The target is a zinc-containing ferredoxin from Archaea, a small electron-transfer protein. Its site combines a largely nonpolar patch and exposed backbone with several charged side chains.

Target sequence: MGIDPDFAKKRQKVGTHAGHDVWGPVEPPTKLGIHGTRVAVDFDICIADGACIEVCPVSVYEWLETPGHPTSNKKADPVRENDCICCLACETACPVQAIKVSPP

Starting antibody Fv: VH: EVQLVQSGAEVKKPGASVKVSCKASGYTFTTRVIHWVRQAPGQGLEWIGGIVTIIGMQVYRRKFQGRVTMTADTSTSTVYMELSSLRSEDTAVYYCARRHAFRGLAVWGQGTLVTVSS VL: DVQVTQSPSSLSASVGDRVTITCRSSQSLLRESGIQYLSWYLHKPGKAPQLLIYEASKRASGVPDRFSGSGSGTDFTLTISSLQPEDFATYYCMQHLYLPYTFGQGTKVEIK

Modelled complex:
């Protein structure tokens, strides 16, 4: 039901955004793929709850506007994934399990 | 209404420990990081650390590492800060505060005066 | 650690004066999104600190229009356009982008 923890083995890197990889398939605005590798957010599962942003002590996430996407019009974009301290608070807090944190 | 209510003032001897409580209400306790800030007499505000309440993980300013312990009790929506090996320079008002992403420390407790004297 | 330096450390002013306080960060606090992780606080003796300005320029709820914030990246300014009796206090900027979070040393605004 949540993000596939094996997404990096199954999906292709189809682009980059804000210094992180984007894992396909991508068909804007309705399929946006998985954003990030070390801190990955499935934009097609994310509902813009915001708990991940609020619990992160190192500010990994910021809002990205996604007009026309069926689950929400903004997503928690892992713009500072390389600053992640691997505490897993965001995985625990996300109500739809859209997030996977992978140690380096 | 979001509120943080702290325990009362404490007077301690050097070498003792103090444990200050901060009870949160008006929001889902596990959705935010609670921070501690102090102000010694005649000094500015100093960040001590914070606790990521959903997982009980702490981040401390280096100078307090080894003397400070922060804990969270999700059943009572209460965080605690314990400072050990107290010295006179630890005399301060201690505040808990809730961080809101992008705004910073938006909600503050009323403060707890800790006096360390012989 | 990111150093945050305020200027001046104190000032004397009269009711009605325009007051300007500056804050300088050793690292940029501006993200590509336009978000700036700089906030301003008011602190009176015996009271908890109060958030005044967030994202460098946005007033917190209930904060009067006479308070404004400006600046970008490393250089920030808090302005009180017409000082009122309740504005005599100590003001702090704080960065919260990098751990540890750091405050400026404070600016005490005193009655002349």
């Amino acid at each position: 039901m949540g993000i596939d923890p094996d997404f990096a083995k199954k999906r292709q890197k189809v682009g980059t955004h804000a210094g992180h990889d984007v894992w396909g398939p991508v068909e804007p605005p309705t399929k946006l793929g998985i954003h990030g590798t070390r801190v990955a957010v499935d934009f097609d599962i994310c509902i813009a709850d915001g708990a991940c942003i609020e619990v992160c002590p190192v500010s990994v996430y910021e809002w990205l506007e996604t007009p026309g996407h069926p689950t929400s019009n903004k997503k928690a974009d892992p713009v500072r994934e390389n600053d992640c301290i691997c505490c897993l608070a965001c995985e625990t807090a996300c109500p739809v399990q859209a997030i996977k944190v992978s140690p380096p | 209404e979001v509120q943080l209510v702290q325990s009362g003032a404490e007077v301690k001897k050097p070498g003792a420990s103090v444990k200050v409580s901060c009870k949160a209400s008006g929001y889902t306790f596990t959705t935010r990081v609670i921070h501690w800030v102090r102000q010694a007499p005649g000094q500015g505000l100093e960040w001590i650390g914070g606790i990521v309440t959903i997982i009980g993980m702490q981040v401390y300013r280096r100078k307090f590492q080894g003397r400070v312990t922060m804990t969270a009790d999700t059943s009572t929506s209460t965080v605690y800060m314990e400072l050990s090996s107290l010295r006179s320079e630890d005399t301060a008002v201690y505040y808990c505060a809730r961080r809101h992403a992008f705004r910073g420390l938006a909600v503050w407790g009323q403060g707890t005066l800790v006096t360390v004297s012989s | 650690d990111v150093q945050v330096t305020q200027s001046p450390s104190s000032l004397s002013a009269s009711v009605g004066d325009r007051v300007t306080i500056t804050c300088r960060s050793s690292q940029s606090l501006l993200r590509e999104s336009g978000i700036q992780y700089l906030s301003w606080y008011l602190h009176k003796p015996g009271k908890a600190p109060q958030l005044l300005i967030y994202e460098a320029s946005k007033r917190a709820s209930g904060v009067p229009d006479r308070f404004s914030g400006s600046g970008s990246g490393t250089d920030f300014t808090l302005t009180i356009s017409s000082l009122q009796p309740e504005d005599f206090a100590t003001y702090y900027c704080m960065q919260h982008l990098y751990l540890p979070y750091t405050f400026g040393q404070g600016t005490k605004v005193e009655i002349k």

Binder residues carry H: for the heavy chain or L: for the light chain, numbered sequentially along each, while target residues have no prefix. Every structure and binding outcome here is predicted, and none is measured. Each trial mutates the current lead, initially the starting design, and is compared with it.

How does H:F102V alter the way the binder recognises the target? Predicted recognition worsens greatly. In CDR-H3, H:Phe102 rests against Ile53, Glu62 and Trp63. Valine may be too short to span them, but the mutant cannot be placed reliably, so its contacts are unknown.

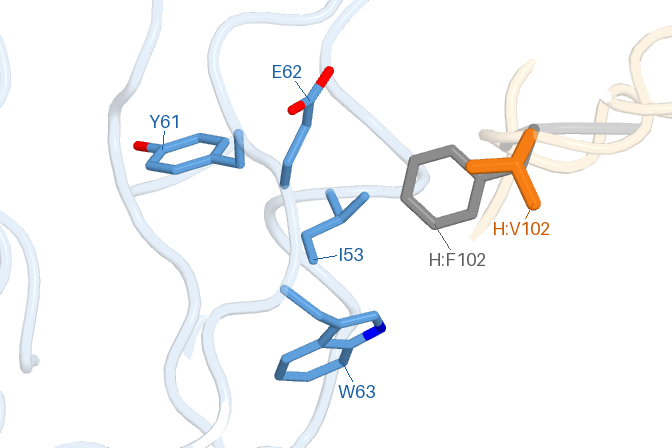
H:F102V beside Ile53, Glu62 and Trp63, with the old side chain gray, the new one orange and target residues blue. The close-ups each come from a single predicted structure, whose polar contacts are dashed; a bond that most other predictions lack is treated as absent in the text.

What does H:T31Y do to binding? It is predicted to impair binding severely. H:Thr31 in CDR-H1 only grazes Glu54 and Val55. A bulky ring may not fit at this edge, though there is no dependable model of the complex to confirm it.

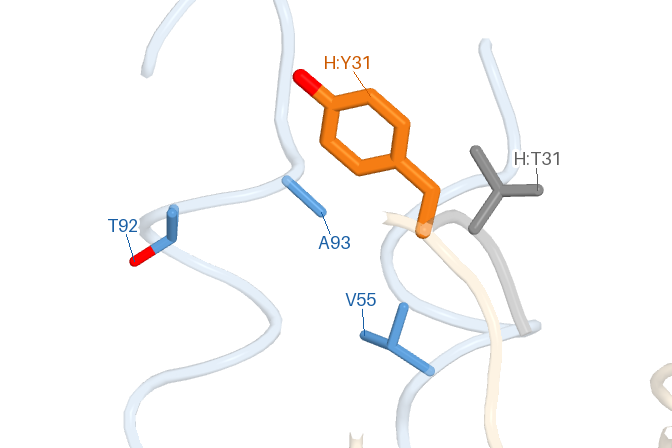
H:T31Y near Val55, Thr92 and Ala93.

Could H:R99Q give the binder a tighter hold? No, the predicted hold is looser. H:Arg99 in CDR-H3 hydrogen-bonds to Ser59. The glutamine variant's position on the target is uncertain, so the decline cannot be pinned on that bond.

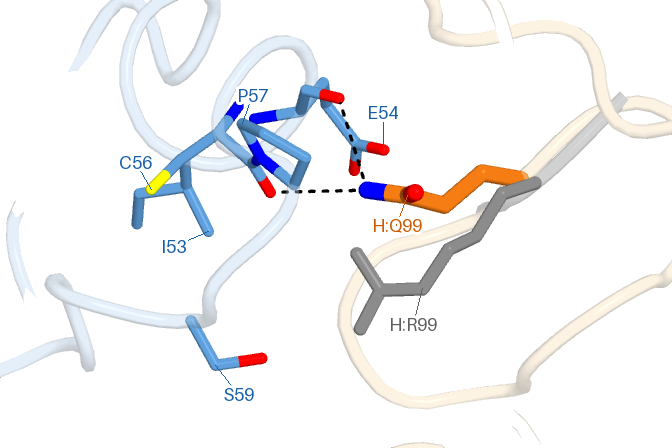
H:R99Q near Cys56, Pro57 and Ser59.

Does L:S33Y make the association less stable? No, the modelled association becomes far more stable. In CDR-L1, L:Ser33 touches and hydrogen-bonds to Glu62 alone. Tyrosine lies against His17, Glu62, Leu64, Asp77 and Val79, hydrogen-bonding to His17 and Asp77, while H:Arg99 gains a bond to the Cys56 backbone. Covering surface beyond serine's reach probably explains the gain. This variant becomes the current lead.

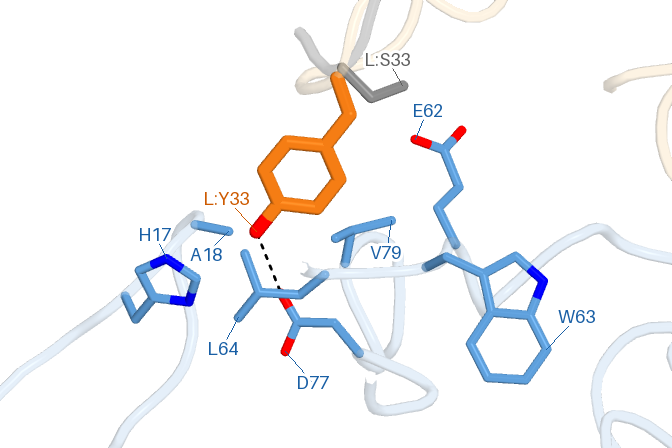
L:S33Y among His17, Glu62, Leu64, Asp77 and Val79.

How does H:F102K/L:E32R alter recognition? Computed recognition is much worse. The pair replaces the ring lying on Ile53, Glu62 and Trp63 and reverses the charge of a CDR-L1 residue touching Val79. No trustworthy arrangement emerges, and neither mutation can be blamed alone.

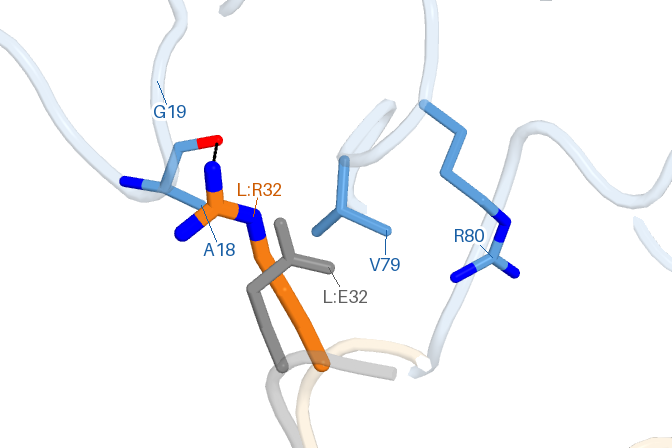
L:E32R near Ala18, Val79 and Arg80.

What does L:Y37T do to binding? It impairs predicted binding. L:Tyr37 in CDR-L1 touches Ser59 and hydrogen-bonds to Glu62, whereas threonine keeps no lasting contact, presumably for lack of reach. Neighbouring residues form new bonds, but H:Phe102 loses contact with Glu62.

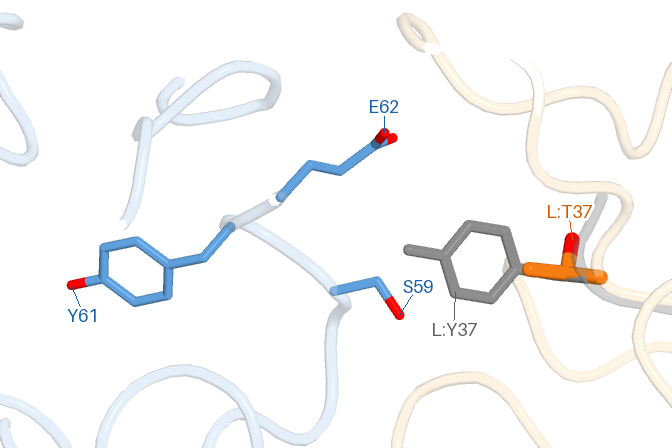
L:Y37T beside Ser59, Tyr61 and Glu62.

Could H:V33Q/L:I35Y tighten the hold? Yes, a tighter hold is predicted. H:Val33 in CDR-H1 simply touches Val55. Glutamine keeps that contact, reaches Pro57 and hydrogen-bonds to the backbone of Glu54, Val55 and Cys56. In CDR-L1, L:Tyr35 leans on Glu62 as isoleucine does. An amide suits exposed backbone, but the trial does not separate the mutations. Both enter the current lead.

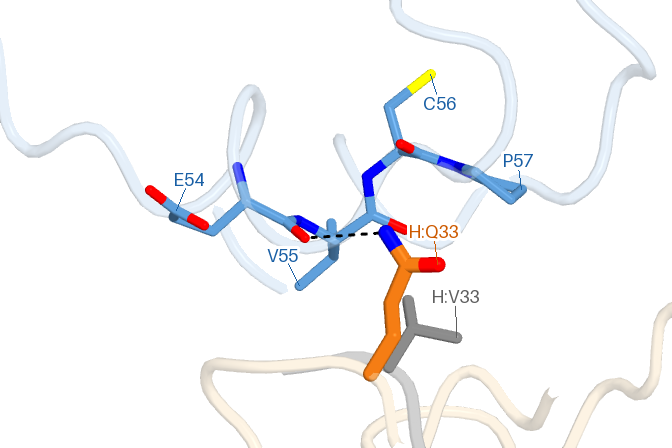
H:V33Q beside Glu54, Val55, Cys56 and Pro57.

Does H:V52W/L:E32L make the association less stable? Yes, predicted stability falls sharply. In CDR-H2, H:Trp52 keeps valine's contacts with Val55 and Pro57 and bonds to the Val55 backbone, but H:Gln33 loses its bonds to Val55 and Cys56. L:Leu32 retains glutamate's contact with Ala18 and gives up Val79. The large indole may crowd H:Gln33, although either mutation could contribute.

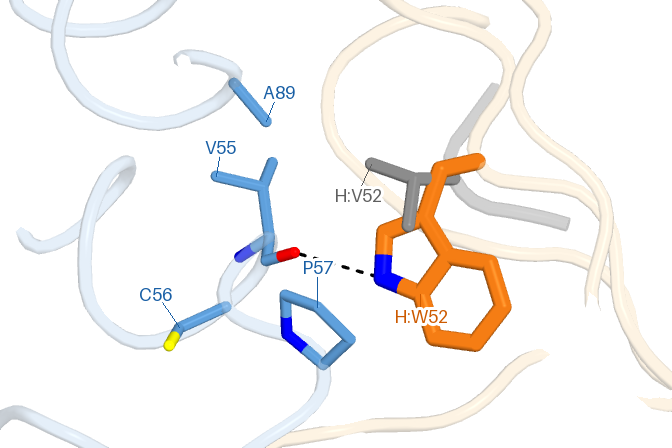
H:V52W near Val55, Cys56 and Pro57.

How does L:Y35W alter recognition? Modelled recognition worsens. Both rings rest on Glu62, and elsewhere H:Arg99 loses its bond to the Cys56 backbone. These contacts do not clearly explain the decline.

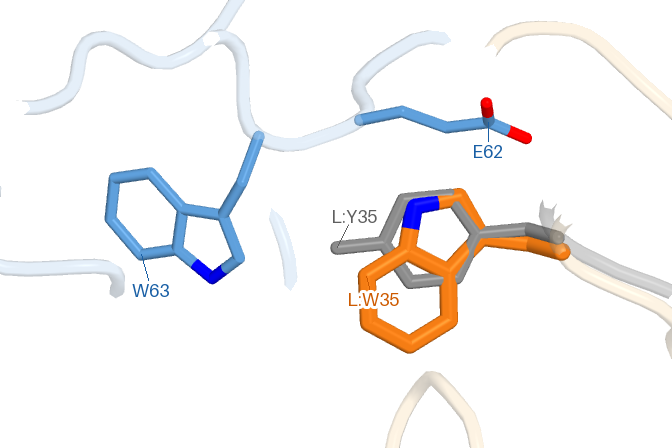
L:Y35W beside Glu62 and Trp63.

What does L:L97W do to binding? It is expected to impair binding. Like leucine, tryptophan at this CDR-L3 position touches Arg80 and bonds to it through its own backbone, and it also reaches Ser59. Although H:Arg99 gains bonds to the target backbone, H:Gln33 loses contact with Pro57, H:Ile55 with Thr92, and H:Ala101 its packing against Glu54. The extra bulk may shift the heavy chain's fit.

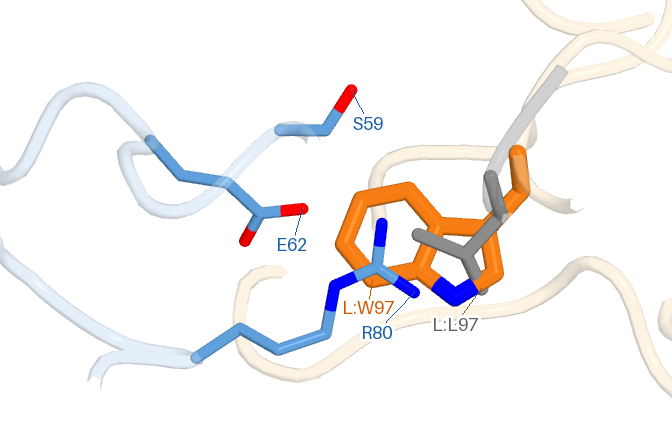
L:L97W near Ser59, Glu62 and Arg80.

Could H:R99L give a tighter hold? No, the predicted hold stays similar. Arginine bonds to Ser59 and the Cys56 backbone, while leucine merely brushes Glu54. Those bonds therefore seem dispensable here, and the earlier glutamine result may reflect that side chain or the different lead. The current lead keeps arginine.

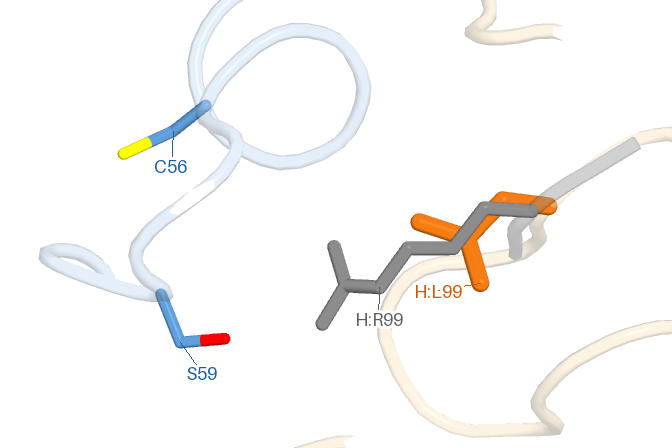
H:R99L near Cys56 and Ser59.

Does L:R31G make the association less stable? No, it becomes more stable in the prediction. L:Arg31 in CDR-L1 touches Glu62 and Arg80 and bonds to the Val79 backbone, but puts its positive charge close to that of Arg80. Glycine makes little contact, and L:Tyr37 now touches and hydrogen-bonds to Arg80. Less repulsion and more room for neighbours plausibly outweigh the lost contacts. The mutation joins the current lead.

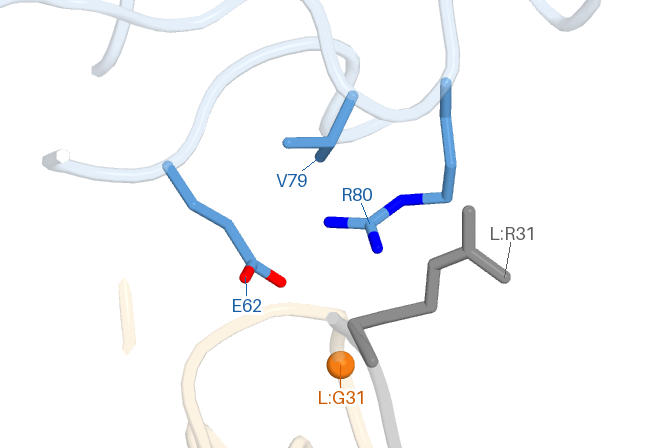
L:R31G beside Glu62, Val79 and Arg80.

How does L:Y33L/L:Y101F alter recognition? Predicted recognition is essentially unchanged. L:Leu33 loses the bonds to His17 and Asp77 but still covers Glu62, Leu64 and Val79, its backbone bonded to Glu62. In CDR-L3, L:Phe101 lacks the hydroxyl that bonds to the Pro57 backbone. This suggests that packing matters more than the hydroxyl of L:Tyr33, though the paired change leaves doubt. The current lead keeps both tyrosines.

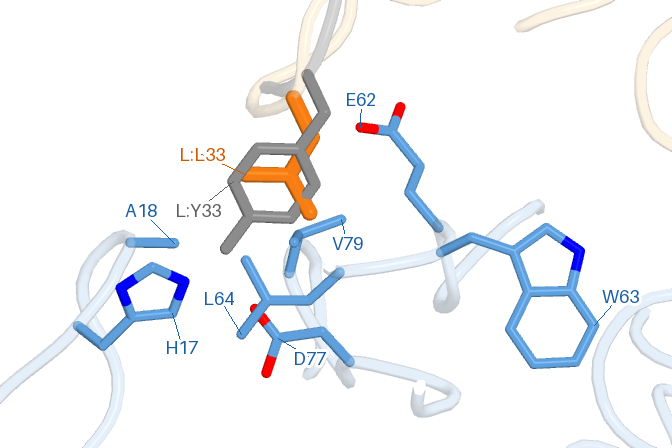
L:Y33L among His17, Glu62, Leu64, Asp77 and Val79.

What does H:I55F do to binding? It weakens computed binding. H:Ile55 in CDR-H2 fits against Cys87, Ala89 and Thr92. Phenylalanine keeps Cys87 but trades the others for Leu88, so a branched aliphatic chain appears to match this patch better than a flat ring.

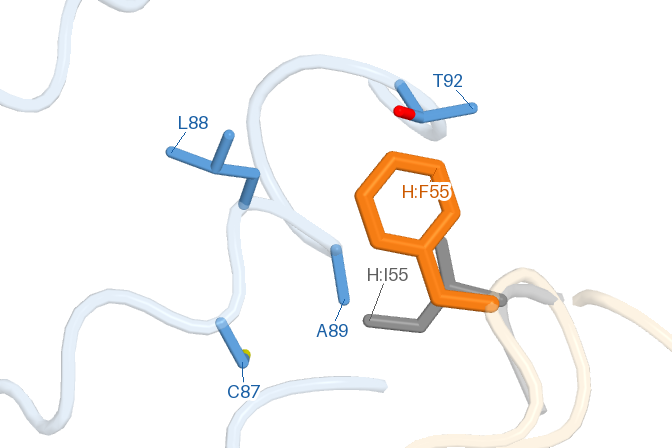
H:I55F beside Cys87, Leu88, Ala89 and Thr92.

Could H:F102Q/L:E32D tighten the hold? No, the modelled hold is about the same. H:Gln102 gives up the ring's packing and only skims Trp63. L:Asp32 keeps glutamate's contacts and adds a salt bridge to Arg80, though it sits near the like-charged Glu62. That bridge may offset the lost ring, but neither mutation is tested alone, and neither is carried forward.

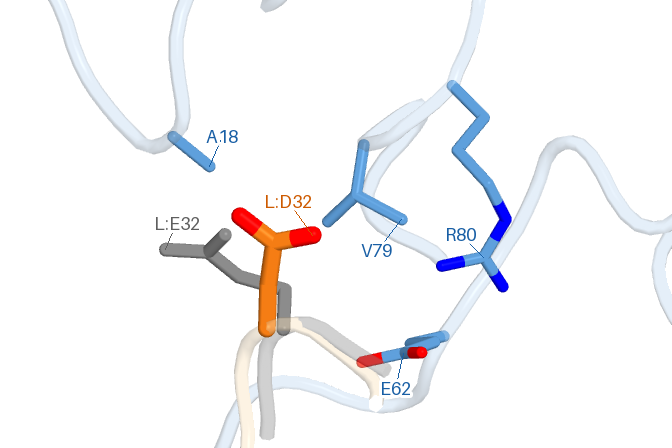
L:E32D near Ala18, Glu62, Val79 and Arg80.

Does H:R32N make the association less stable? No, predicted stability is about the same. H:Arg32 in CDR-H1 forms a salt bridge with Glu54, while asparagine has no persistent contact. The bridge seems to add little, perhaps because water competes for both charges. The current lead is retained.

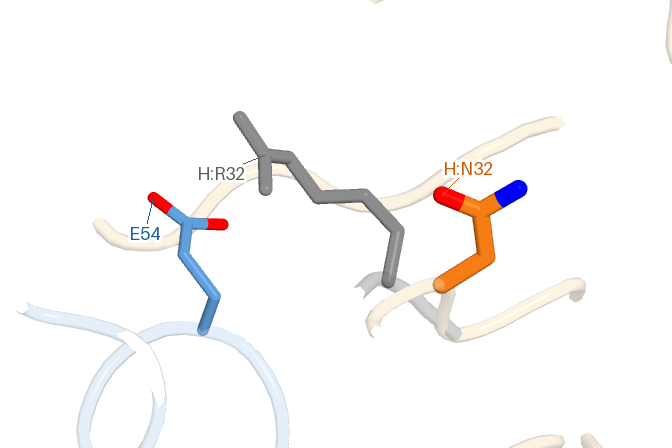
H:R32N beside Glu54.

How does H:Q33M/L:Y35R alter recognition? Recognition is predicted to worsen. H:Met33 still touches Val55 and Pro57 but cannot reproduce glutamine's bonds to the backbone. L:Arg35 leaves Glu62 and scarcely reaches Trp63, and packing elsewhere thins at Val58 and Thr92. The missing amide, the missing ring or both may be responsible.

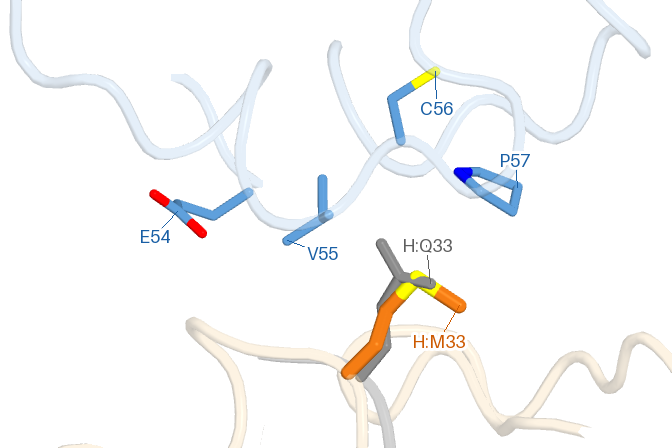
H:Q33M beside Glu54, Val55, Cys56 and Pro57.

The best design overall carries H:V33Q/L:R31G/L:S33Y/L:I35Y. It is predicted to bind far better than the start, and its interface is modelled with confidence.

Final sequence: VH: EVQLVQSGAEVKKPGASVKVSCKASGYTFTTRQIHWVRQAPGQGLEWIGGIVTIIGMQVYRRKFQGRVTMTADTSTSTVYMELSSLRSEDTAVYYCARRHAFRGLAVWGQGTLVTVSS VL: DVQVTQSPSSLSASVGDRVTITCRSSQSLLGEYGYQYLSWYLHKPGKAPQLLIYEASKRASGVPDRFSGSGSGTDFTLTISSLQPEDFATYYCMQHLYLPYTFGQGTKVEIK

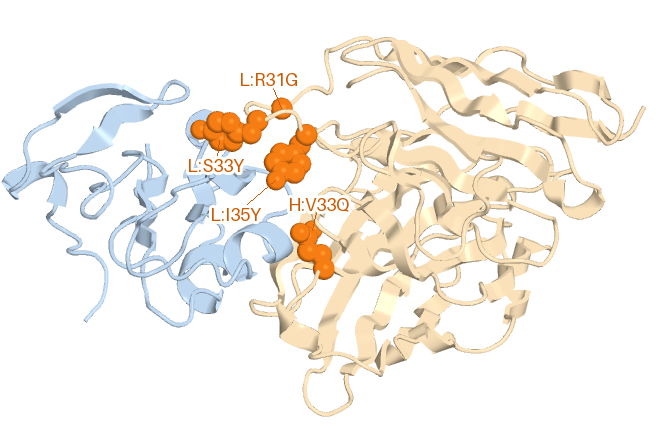
The final complex, with the target pale blue, the binder pale orange and side chains that differ from the start as orange spheres.

On the light chain, the predictions favor a substantial side chain at L:33 covering Glu62, Leu64 and Val79. Tyrosine gives the clearest gain, and leucine appears workable. They also favor tyrosine at L:37 to reach Glu62 and Arg80, glycine over arginine at L:31 beside Arg80, and tyrosine over tryptophan at L:35.

On the heavy chain, they favor designs with glutamine at H:33, bonding to the backbone from Glu54 to Cys56, although this evidence comes from paired mutations. H:Val52, H:Ile54, H:Ile55 and H:Met57 supply nonpolar packing. Phenylalanine is the safest choice at H:102, with glutamine tolerated alongside L:Asp32. The polar contacts of H:Arg32 and H:Arg99 seem less important, though the choice of replacement matters at H:99.

The predictions argue against valine at H:102, glutamine at H:99, threonine at L:37, and large rings at H:31, H:55, L:97 and possibly H:52. They reward added bulk where it reaches uncovered surface without costing neighbouring residues their contacts.